The target was Protein McbG from Escherichia coli.

Target sequence: MDIIEKRITKRHLSESELSGVNYYNCIFERIQLDNFNFRDCEFEKCRFVNCSIKNLKLNFFKLIDCEFKDCLLQGVNAADIMFPCTFSLVNCDLRFVDFISLRLQKSIFLSCRFRDCLFEETDLRKSDFTGSEFNNTEFRHSDLSHCDFSMTEGLDINPEINRILSIKIPQEAGLKILKRMGVVVGG

Starting nanobody, numbered sequentially along the chain: QLQLVESGGGLVQAGGSLRLSCTASGSYLQMGWFRQGPGKEREFVASIRRSSGKTYYVDSVKGRFTISRDNAKNTLYLQMNSLKSEDTAVYYCAAQVEYRGRTTTHWGKGTRVTVSS

The two are predicted to dock like this:
């Protein structure tokens, strides 16, 4: 079932699961979902604005050219998202979101708050994290080369297990990298 | 345990065509092709979803490449027409399967495509 160029409201999502639905160029505005399952669903060129999405279950799920703006995303394991996977986040609050084994090169993740999140085995090369905050958030075995982390707070990258060629980082993050390398910084 | 066997790579003149094949040893949710050119990152090329047959293509190959499947042979195809030098790459077959409630990705060993002027 294809839904094209529609504004989706809460009444369209009254059940706890949707199956086999494909959204194209749709807008999801002020949607609140908890413990919801998008089984065999695809979202292409969709915008999610001011949504609160918690404990999302993803079975055979695709996101292509989607944007999340001013959203809360909590309790999502993105490892179950099928390729290709492309999306942007602007001014979003993410908590307990795991990005595992994803190819997210050149992604836009602006002014986001990542709390208790994990990036593992993730290709993030040339991505833009400008203005984002990181709290108890880890990067493991990921490629962060050429990322822009300008104006970020709380960034803590282990250079021994991540690729960091030419990353742009604030001084605080640079000092944390030196500390992990065993450098004692005075001052 | 899923095995993916690619074939069909080779040397071709610019403007020519090639057809790649990938045979899977078991069930899958989705299959697709990725490629890695000299000195470049591996990139997505095309995919086809088993359930719906729905396809996606990277913009640089739209209108030139066609992904298809033969369910009886459990085989994925990539028909590549109007080939350009920038299509020179090792092409990798990829399949996504469900394992213990999770989606996992399996990769072939790749097949080399060289496009000469």
């Amino acid at each position: 079932m294809d839904i094209i160029e529609k504004r989706i409201t809460k009444r369209h999502l009254s059940e706890s699961e949707l199956s086999g639905v494909n959204y194209y160029n749709c807008i999801f505005e002020r949607i609140q979902l908890d413990n919801f399952n998008f089984r065999d669903c695809e979202f292409e060129k969709c915008r999610f604005v001011n949504c609160s999405i918690k404990n999302l279950k993803l079975n055979f799920f695709k996101l292509i050219d989607c944007e999340f703006k001013d959203c809360l995303l909590q309790g999502v394991n993105a490892a179950d998202i099928m390729f290709p996977c492309t999306f942007s986040l602007v001014n979003c609050d993410l908590r307990f979101v795991d990005f595992i084994s994803l190819r997210l090169q050149k992604s836009i993740f602006l002014s986001c708050r990542f709390r208790d999140c994990l990036f593992e085995e993730t290709d993030l090369r040339k991505s833009d994290f400008t203005g984002s905050e990181f709290n108890n958030t880890e990067f493991r075995h990921s490629d962060l080369s050429h990322c822009d982390f300008s104006m970020t707070e709380g960034l803590d990258i282990n250079p021994e297990i991540n690729r960091i060629l030419s990353i742009k980082i604030p001084q605080e993050a640079g000092l944390k990298i030196l500390k992990r390398m065993g450098v004692v910084v005075g001052g | 345990q899923l095995q993916l066997v690619e074939s069909g790579g080779g040397l071709v003149q610019a403007g020519g065509s090639l057809r790649l094949s990938c045979t899977a040893s078991g069930s899958y949710l989705q299959m697709g092709w990725f490629r890695q050119g000299p000195g470049k990152e591996r990139e997505f090329v095309a995919s086809i979803r088993r359930s719906s047959g729905k396809t996606y293509y990277v913009d640089s190959v739209k209108g030139r490449f066609t992904i298809s499947r033969d369910n009886a042979k459990n085989t994925l195809y990539l028909q590549m027409n109007s080939l350009k030098s920038e299509d020179t790459a090792v092409y990798y077959c990829a399949a996504q399967v469900e394992y213990r409630g999770r989606t996992t990705t399996h990769w072939g060993k790749g097949t080399r495509v060289t496009v000469s002027s």

All structures and binding outcomes were computed predictions, and none was tested experimentally.

The Ala94Ile variant was expected to be a weaker binder than the starting nanobody, which remained the working design. Both side chains lay against target Phe83, but contacts with target Arg103 and Gln105 were lost elsewhere. The branched isoleucine may have crowded the ring and shifted the nanobody.

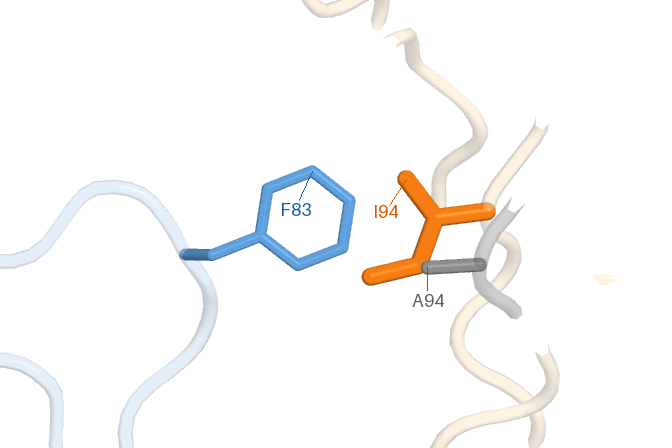
Ala94Ile is shown beside target Phe83, with the old side chain gray, the new one orange and the target blue. The close-ups each come from a single predicted structure, whose polar contacts are dashed; the text counts only contacts that most of the models share.

Thr103Ile left predicted binding about the same and was not kept. The position gave up its backbone hydrogen bond to target Asp80, still touched that residue, and reached target Phe60. The new nonpolar contact may have offset the losses, which included binder Arg102's salt bridge to Asp80.

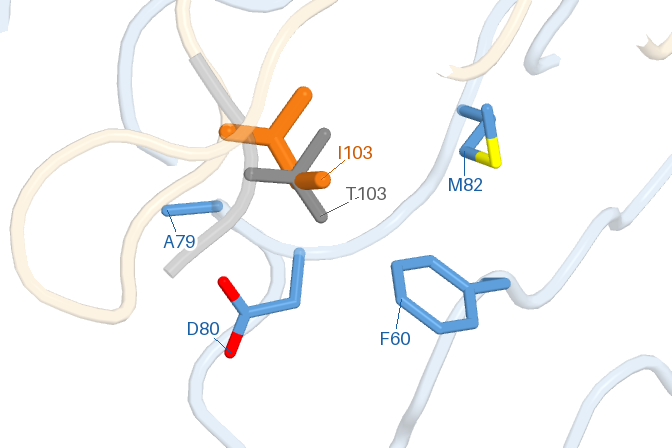
Thr103Ile is shown with target Phe60, Asp80 and Met82.

Leu29Tyr/Arg49Asn/Gln96Leu was expected to bind far more weakly and could not be placed reliably on the target. It removed Arg49's salt bridges to target Asp40 and Glu42, and the Gln96 amide that hydrogen-bonded to the backbone of target Phe83. It also enlarged a side chain resting on target Phe60 and Met82. These effects could not be separated.

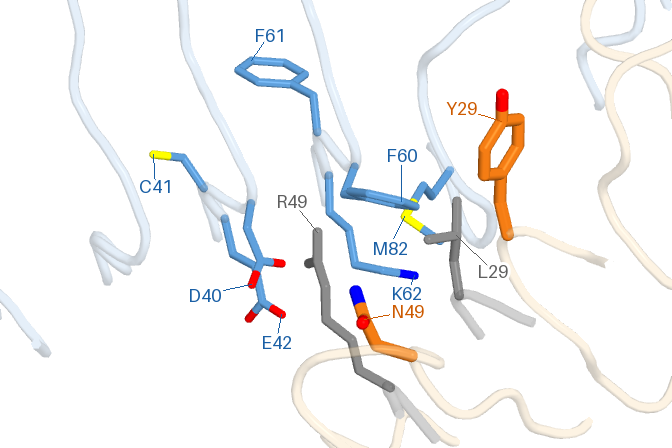
Arg49Asn and Leu29Tyr are shown with target Asp40, Glu42, Phe60 and Met82.

With Gly101His, no appreciable change in binding was predicted, and the working design stood. Neither residue did more than graze target Asp80, suggesting a peripheral position. Binder Arg102 again lost its salt bridge without evident net cost.

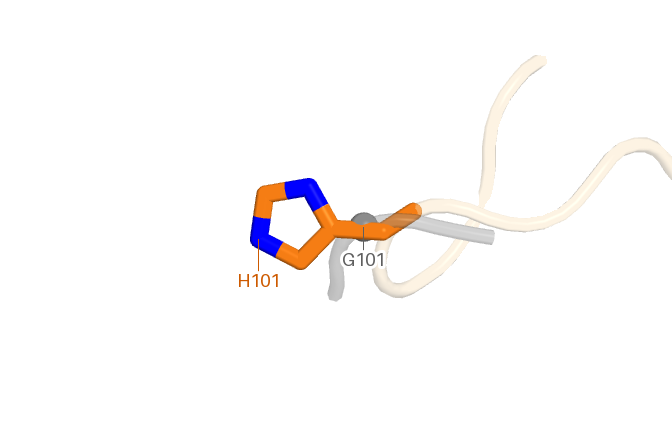
Gly101His is shown with no target residue close enough to draw.

Leu29Met/Gln30Leu/Ser47Lys was expected to be a much weaker binder, and its orientation was uncertain. Leucine could not reproduce Gln30's hydrogen bonds to target Lys62 and the Phe83 backbone, while lysine put a long, charged side chain where serine had met target Phe83. Either could have contributed, as could the methionine.

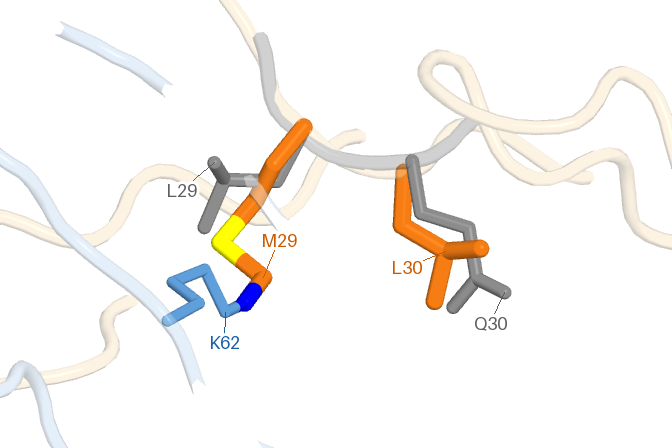
Gln30Leu and Leu29Met are shown with target Lys62, the old binder overlaid on the new pose.

For Ser51Tyr/Tyr56Ile/Arg102Tyr, predicted binding fell sharply, and no dependable complex emerged. Ser51 had only brushed target Asp40, and Arg102 had paired with target Asp80. Tyr56 had hydrogen-bonded to target Glu42 while lying against Lys62 and Ile64, a combined polar and nonpolar role that isoleucine could not fill, although its share of the decline was unknown.

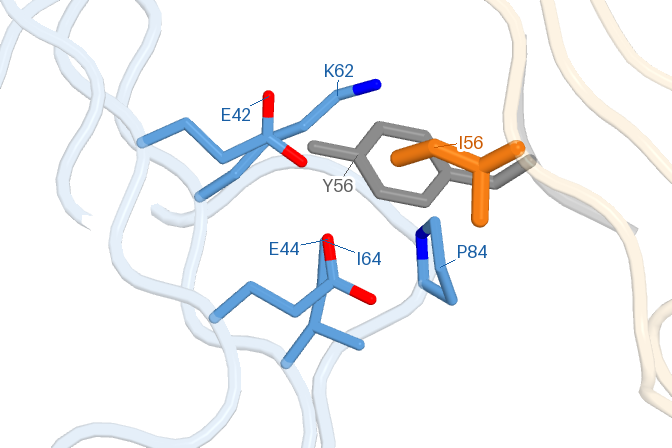
Tyr56Ile is shown with target Glu42, Lys62, Ile64 and Pro84.

Gln30Asn/Tyr56Val/Thr103Tyr was expected to bind more weakly than the working design. Asn30 preserved the glutamine's contacts, and Tyr103 traded a hydrogen bond with target Asp80 for one with the Phe60 backbone. Val56 touched target Ile64 and Pro84 but no longer reached Glu42 or Lys62, a plausible but unisolated cause.

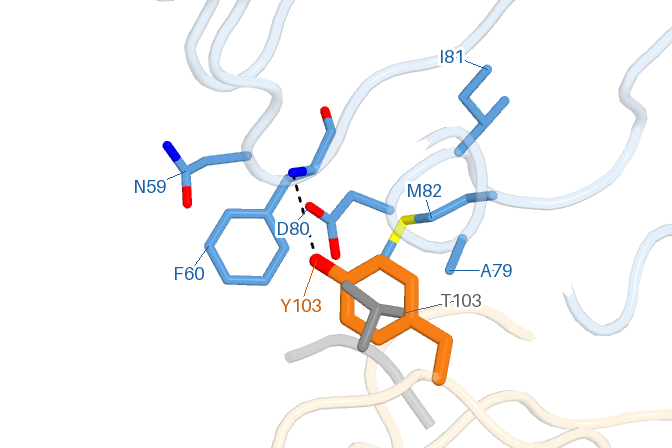
Thr103Tyr is shown with target Phe60, Asp80 and Met82.

Gly101Asn/Arg102Asn/Thr103Lys also gave a weaker predicted binder. Lys103 added hydrogen bonds to the target backbone at Ala79 and Ile81, but neutral Asn102 could not form a salt bridge with target Asp80, and binder Glu41 lost its own with target Arg125. The new bonds apparently did not compensate for the other changes.

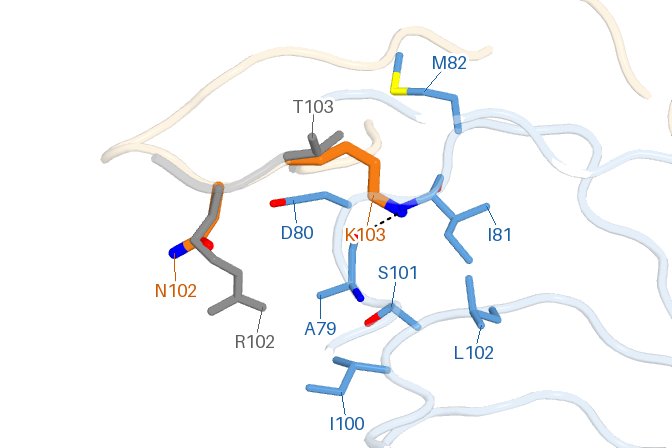
Thr103Lys and Arg102Asn are shown with target Ala79, Asp80, Ile81 and Met82.

Arg49Ser/Thr103Trp/Thr105Asn was expected to be a far weaker binder, with no trustworthy binding geometry. Serine removed the charge facing target Asp40 and Glu42, tryptophan added bulk near target Asp80, and position 105 had scarcely met target Phe83. No single substitution could be blamed.

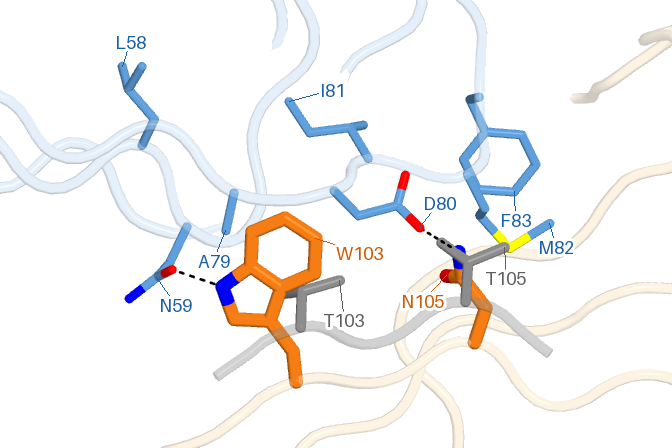
Thr103Trp and Thr105Asn are shown with target Asp80, Met82 and Phe83.

Met31Leu weakened predicted binding, so the starting nanobody was still the working design. Both residues made only marginal contact with target Phe83. The effect may have been indirect, since binder Leu29 lost contact with target Met82 and binder Arg42 lost its backbone hydrogen bond to target Arg103.

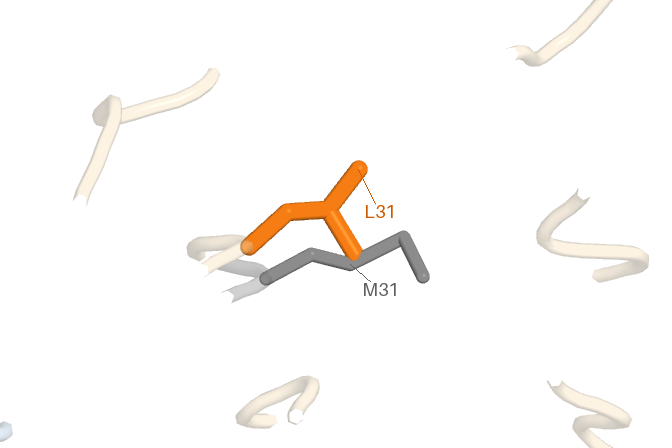
Met31Leu is shown with no target residue within drawing range.

Gln30Asn/Met31Ala/Arg49Thr was expected to be a stronger binder and became the working design. The shorter amide of Asn30 kept the hydrogen bonds to target Lys62 and the Phe83 backbone, and Ala31 stayed marginal. Thr49 replaced the arginine's salt bridges with hydrogen bonds to target Glu42 and Lys62. A neutral hydroxyl may suit this oppositely charged pair better than an arginine lying against the lysine, though no substitution was tested alone.

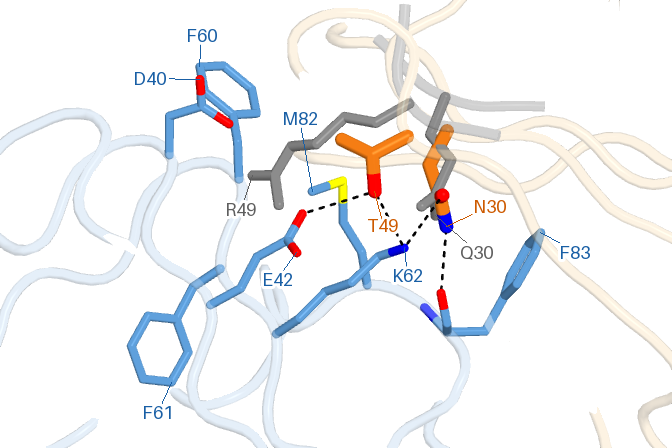
Arg49Thr and Gln30Asn are shown with target Asp40, Glu42, Lys62 and Phe83.

Thr49Arg/Arg102Lys/Thr103Tyr was expected to bind much more weakly than the new working design. Arg49 recovered its salt bridges to target Asp40 and Glu42, and Tyr103 spread over target Asn59, Phe60 and Asp80. However, position 49 lost its hydrogen bond to target Lys62, and Lys102 held no consistent contact. These exchanges did not readily explain so large a decline.

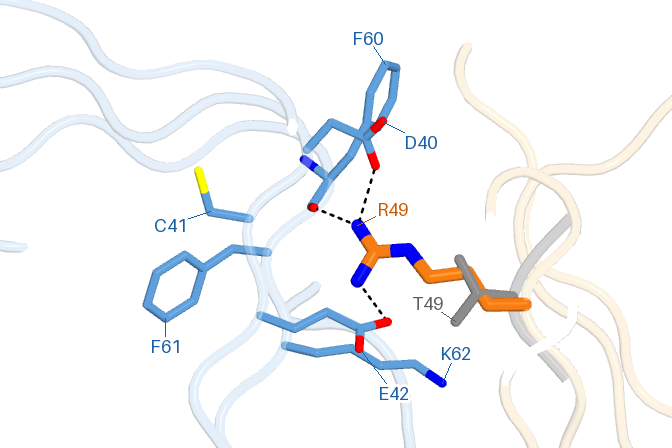
Thr49Arg is shown with target Asp40, Glu42, Phe60 and Lys62.

Ala31Trp was predicted to bind about equally well and was not carried forward. Even tryptophan hardly reached target Phe83. Elsewhere, binder Glu41 regained its salt bridge to target Arg125 while binder Arg102 lost its own to Asp80, so small shifts may have cancelled.

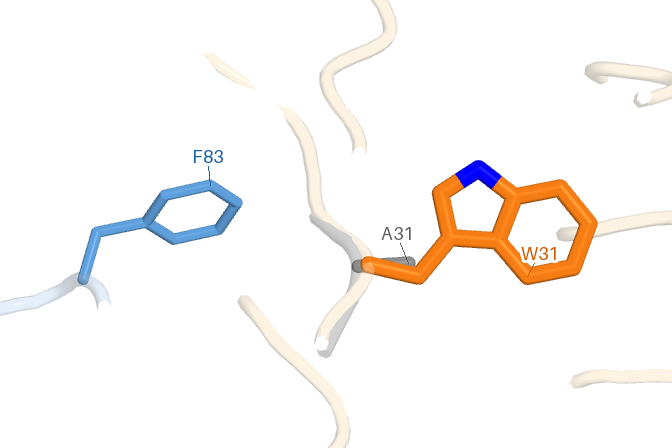
Ala31Trp is shown beside target Phe83.

Asn30Gln/Ser51Arg/Arg102Lys produced a much weaker predicted binder. Arg51 gained a salt bridge to target Asp40 and Gln30 kept the amide's hydrogen bonds, but Lys102 only skimmed target Asp80. Hydrogen bonds from binder Arg42, Thr49 and Thr103 to target Arg103, Glu42 and Asp80, respectively, disappeared, suggesting a poorer fit across the interface.

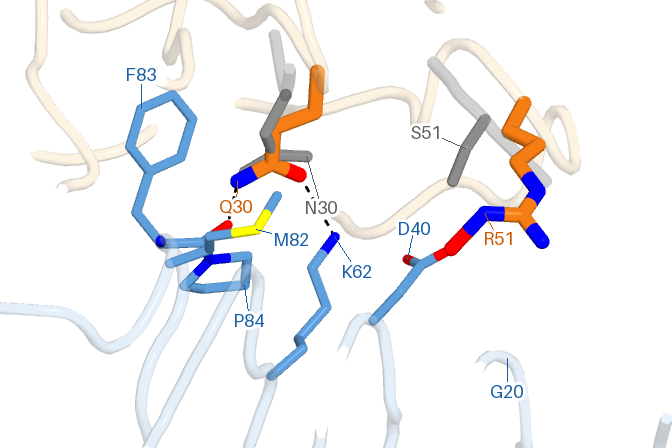
Asn30Gln and Ser51Arg are shown with target Asp40, Lys62, Met82 and Phe83.

With Ala31Val/Gln96Phe/Thr103Met, expected binding was far weaker and the modelled placement unreliable. Phenylalanine could offer nonpolar surface to target Met82 and Phe83, but not Gln96's hydrogen bond to the Phe83 backbone. That loss was a reasonable suspect, confounded by the accompanying substitutions.

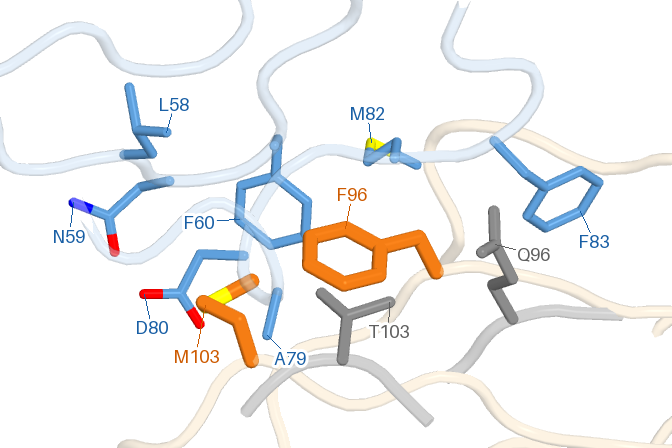
Gln96Phe and Thr103Met are shown with target Phe60, Asp80, Met82 and Phe83.

Ser47Ile/Glu98Arg/Thr103Arg was expected to be a far weaker binder and yielded no well-defined complex. It enlarged a small residue against target Phe83, reversed a charge beside target Phe60 and added another arginine near target Asp80. Crowding or excess positive charge in the binder loop may have contributed.

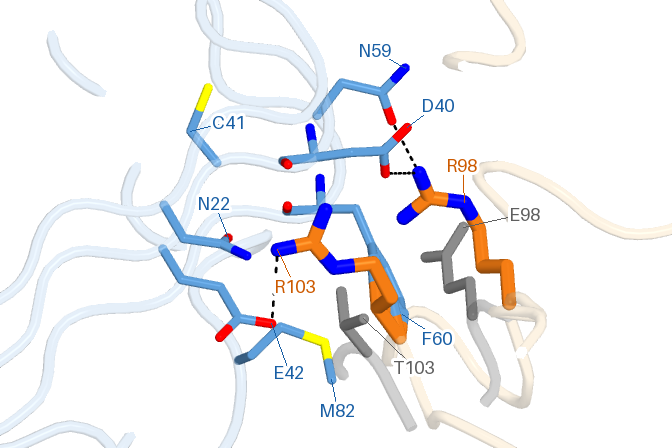
Thr103Arg and Glu98Arg are shown with target Asp40, Glu42 and Phe60, the old binder overlaid on the new pose.

Tyr56Phe/Gln96Leu/Thr103Asn greatly reduced predicted binding and left the docking unresolved. It removed the Tyr56 hydroxyl and the Gln96 amide, the hydrogen-bonding partners of target Glu42 and the Phe83 backbone. Similar shape without these polar groups may have been insufficient, although Asn103 could also have mattered.

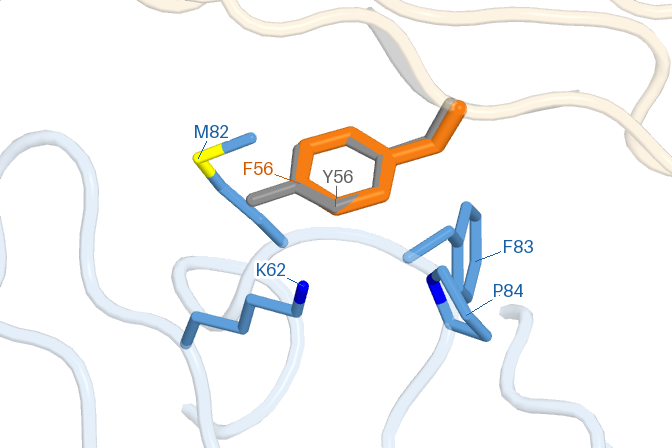
Tyr56Phe is shown with target Lys62, Phe83 and Pro84, the old binder overlaid on the new pose.

Leu29Ala/Lys54Arg/Thr103Ile was expected to be a slightly stronger binder and became the working design. Ala29 still touched target Phe60, and Ile103 exchanged its backbone hydrogen bond for contact with target Phe60 and Asp80. Where Lys54 had hardly engaged, Arg54 formed salt bridges with target Asp2 and Glu42 and rested against Asn22. Its broad guanidinium group may suit this acidic patch, but its contribution was not isolated.

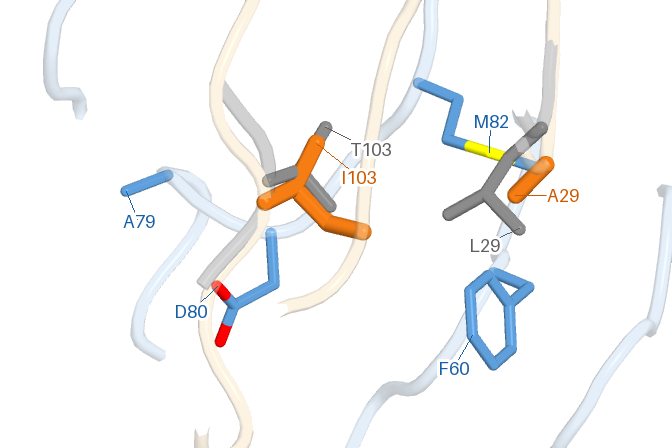
Thr103Ile and Leu29Ala are shown with target Phe60, Asp80 and Met82.

Arg50Val was expected to bind more strongly and was kept. Neither residue contacted the target consistently, so direct contacts did not explain the gain. Binder Ile103 newly reached target Met82, perhaps reflecting a small adjustment in fit.

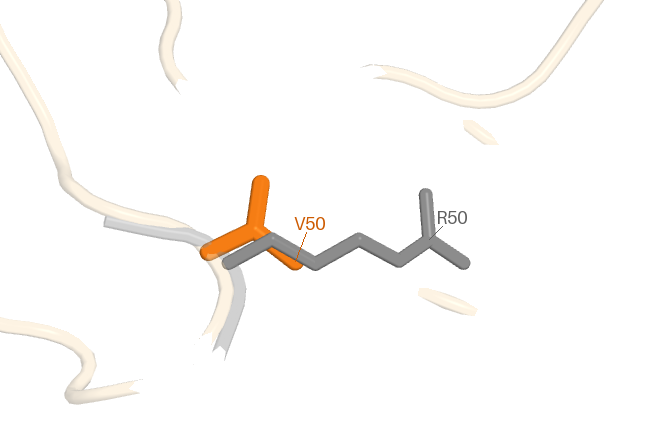
Arg50Val is shown with no target residue near enough to draw.

The best design overall carried Leu29Ala/Gln30Asn/Met31Ala/Arg49Thr/Arg50Val/Lys54Arg/Thr103Ile. It was expected to be a far stronger binder than the starting nanobody, and its interface was modelled with confidence.

Final sequence: QLQLVESGGGLVQAGGSLRLSCTASGSYANAGWFRQGPGKEREFVASITVSSGRTYYVDSVKGRFTISRDNAKNTLYLQMNSLKSEDTAVYYCAAQVEYRGRITTHWGKGTRVTVSS

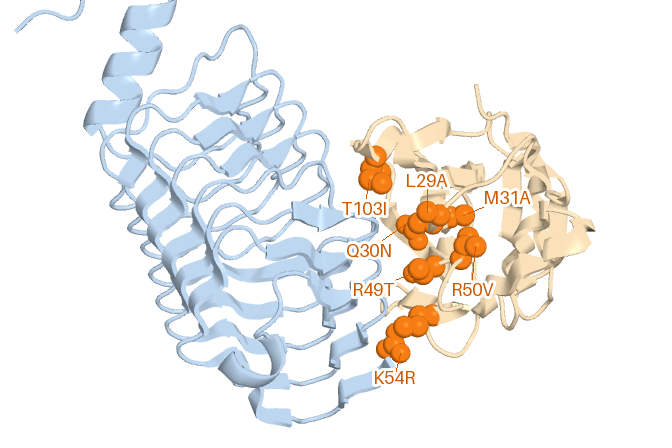
The whole final complex is shown with the target pale blue, the binder pale orange and side chains differing from the start as orange spheres.

Taken together, the predictions favored a binder that enclosed target Met82, Phe83 and Pro84 with aromatic Phe34 and Phe44, small residues at 47 and 94, and amides at 30 and 96 that hydrogen-bonded to the Phe83 backbone. Binder Ala29, Glu98 and Ile103 covered target Phe60. Around target Asp2, Glu42 and Lys62, the preferred combination was a short hydroxyl at binder position 49, arginine at 54 and tyrosine at 56, with valine preferred over arginine at the neighboring position 50.

The predictions disfavored isoleucine at binder position 94, leucine at 31, and combinations that stripped the polar groups from 30, 56 or 96. Every variant replacing binder Arg102 also fared worse, although each carried other substitutions and its salt bridge appeared dispensable. Extra salt bridges were not a dependable route to stronger predicted binding, particularly when existing hydrogen bonds were lost.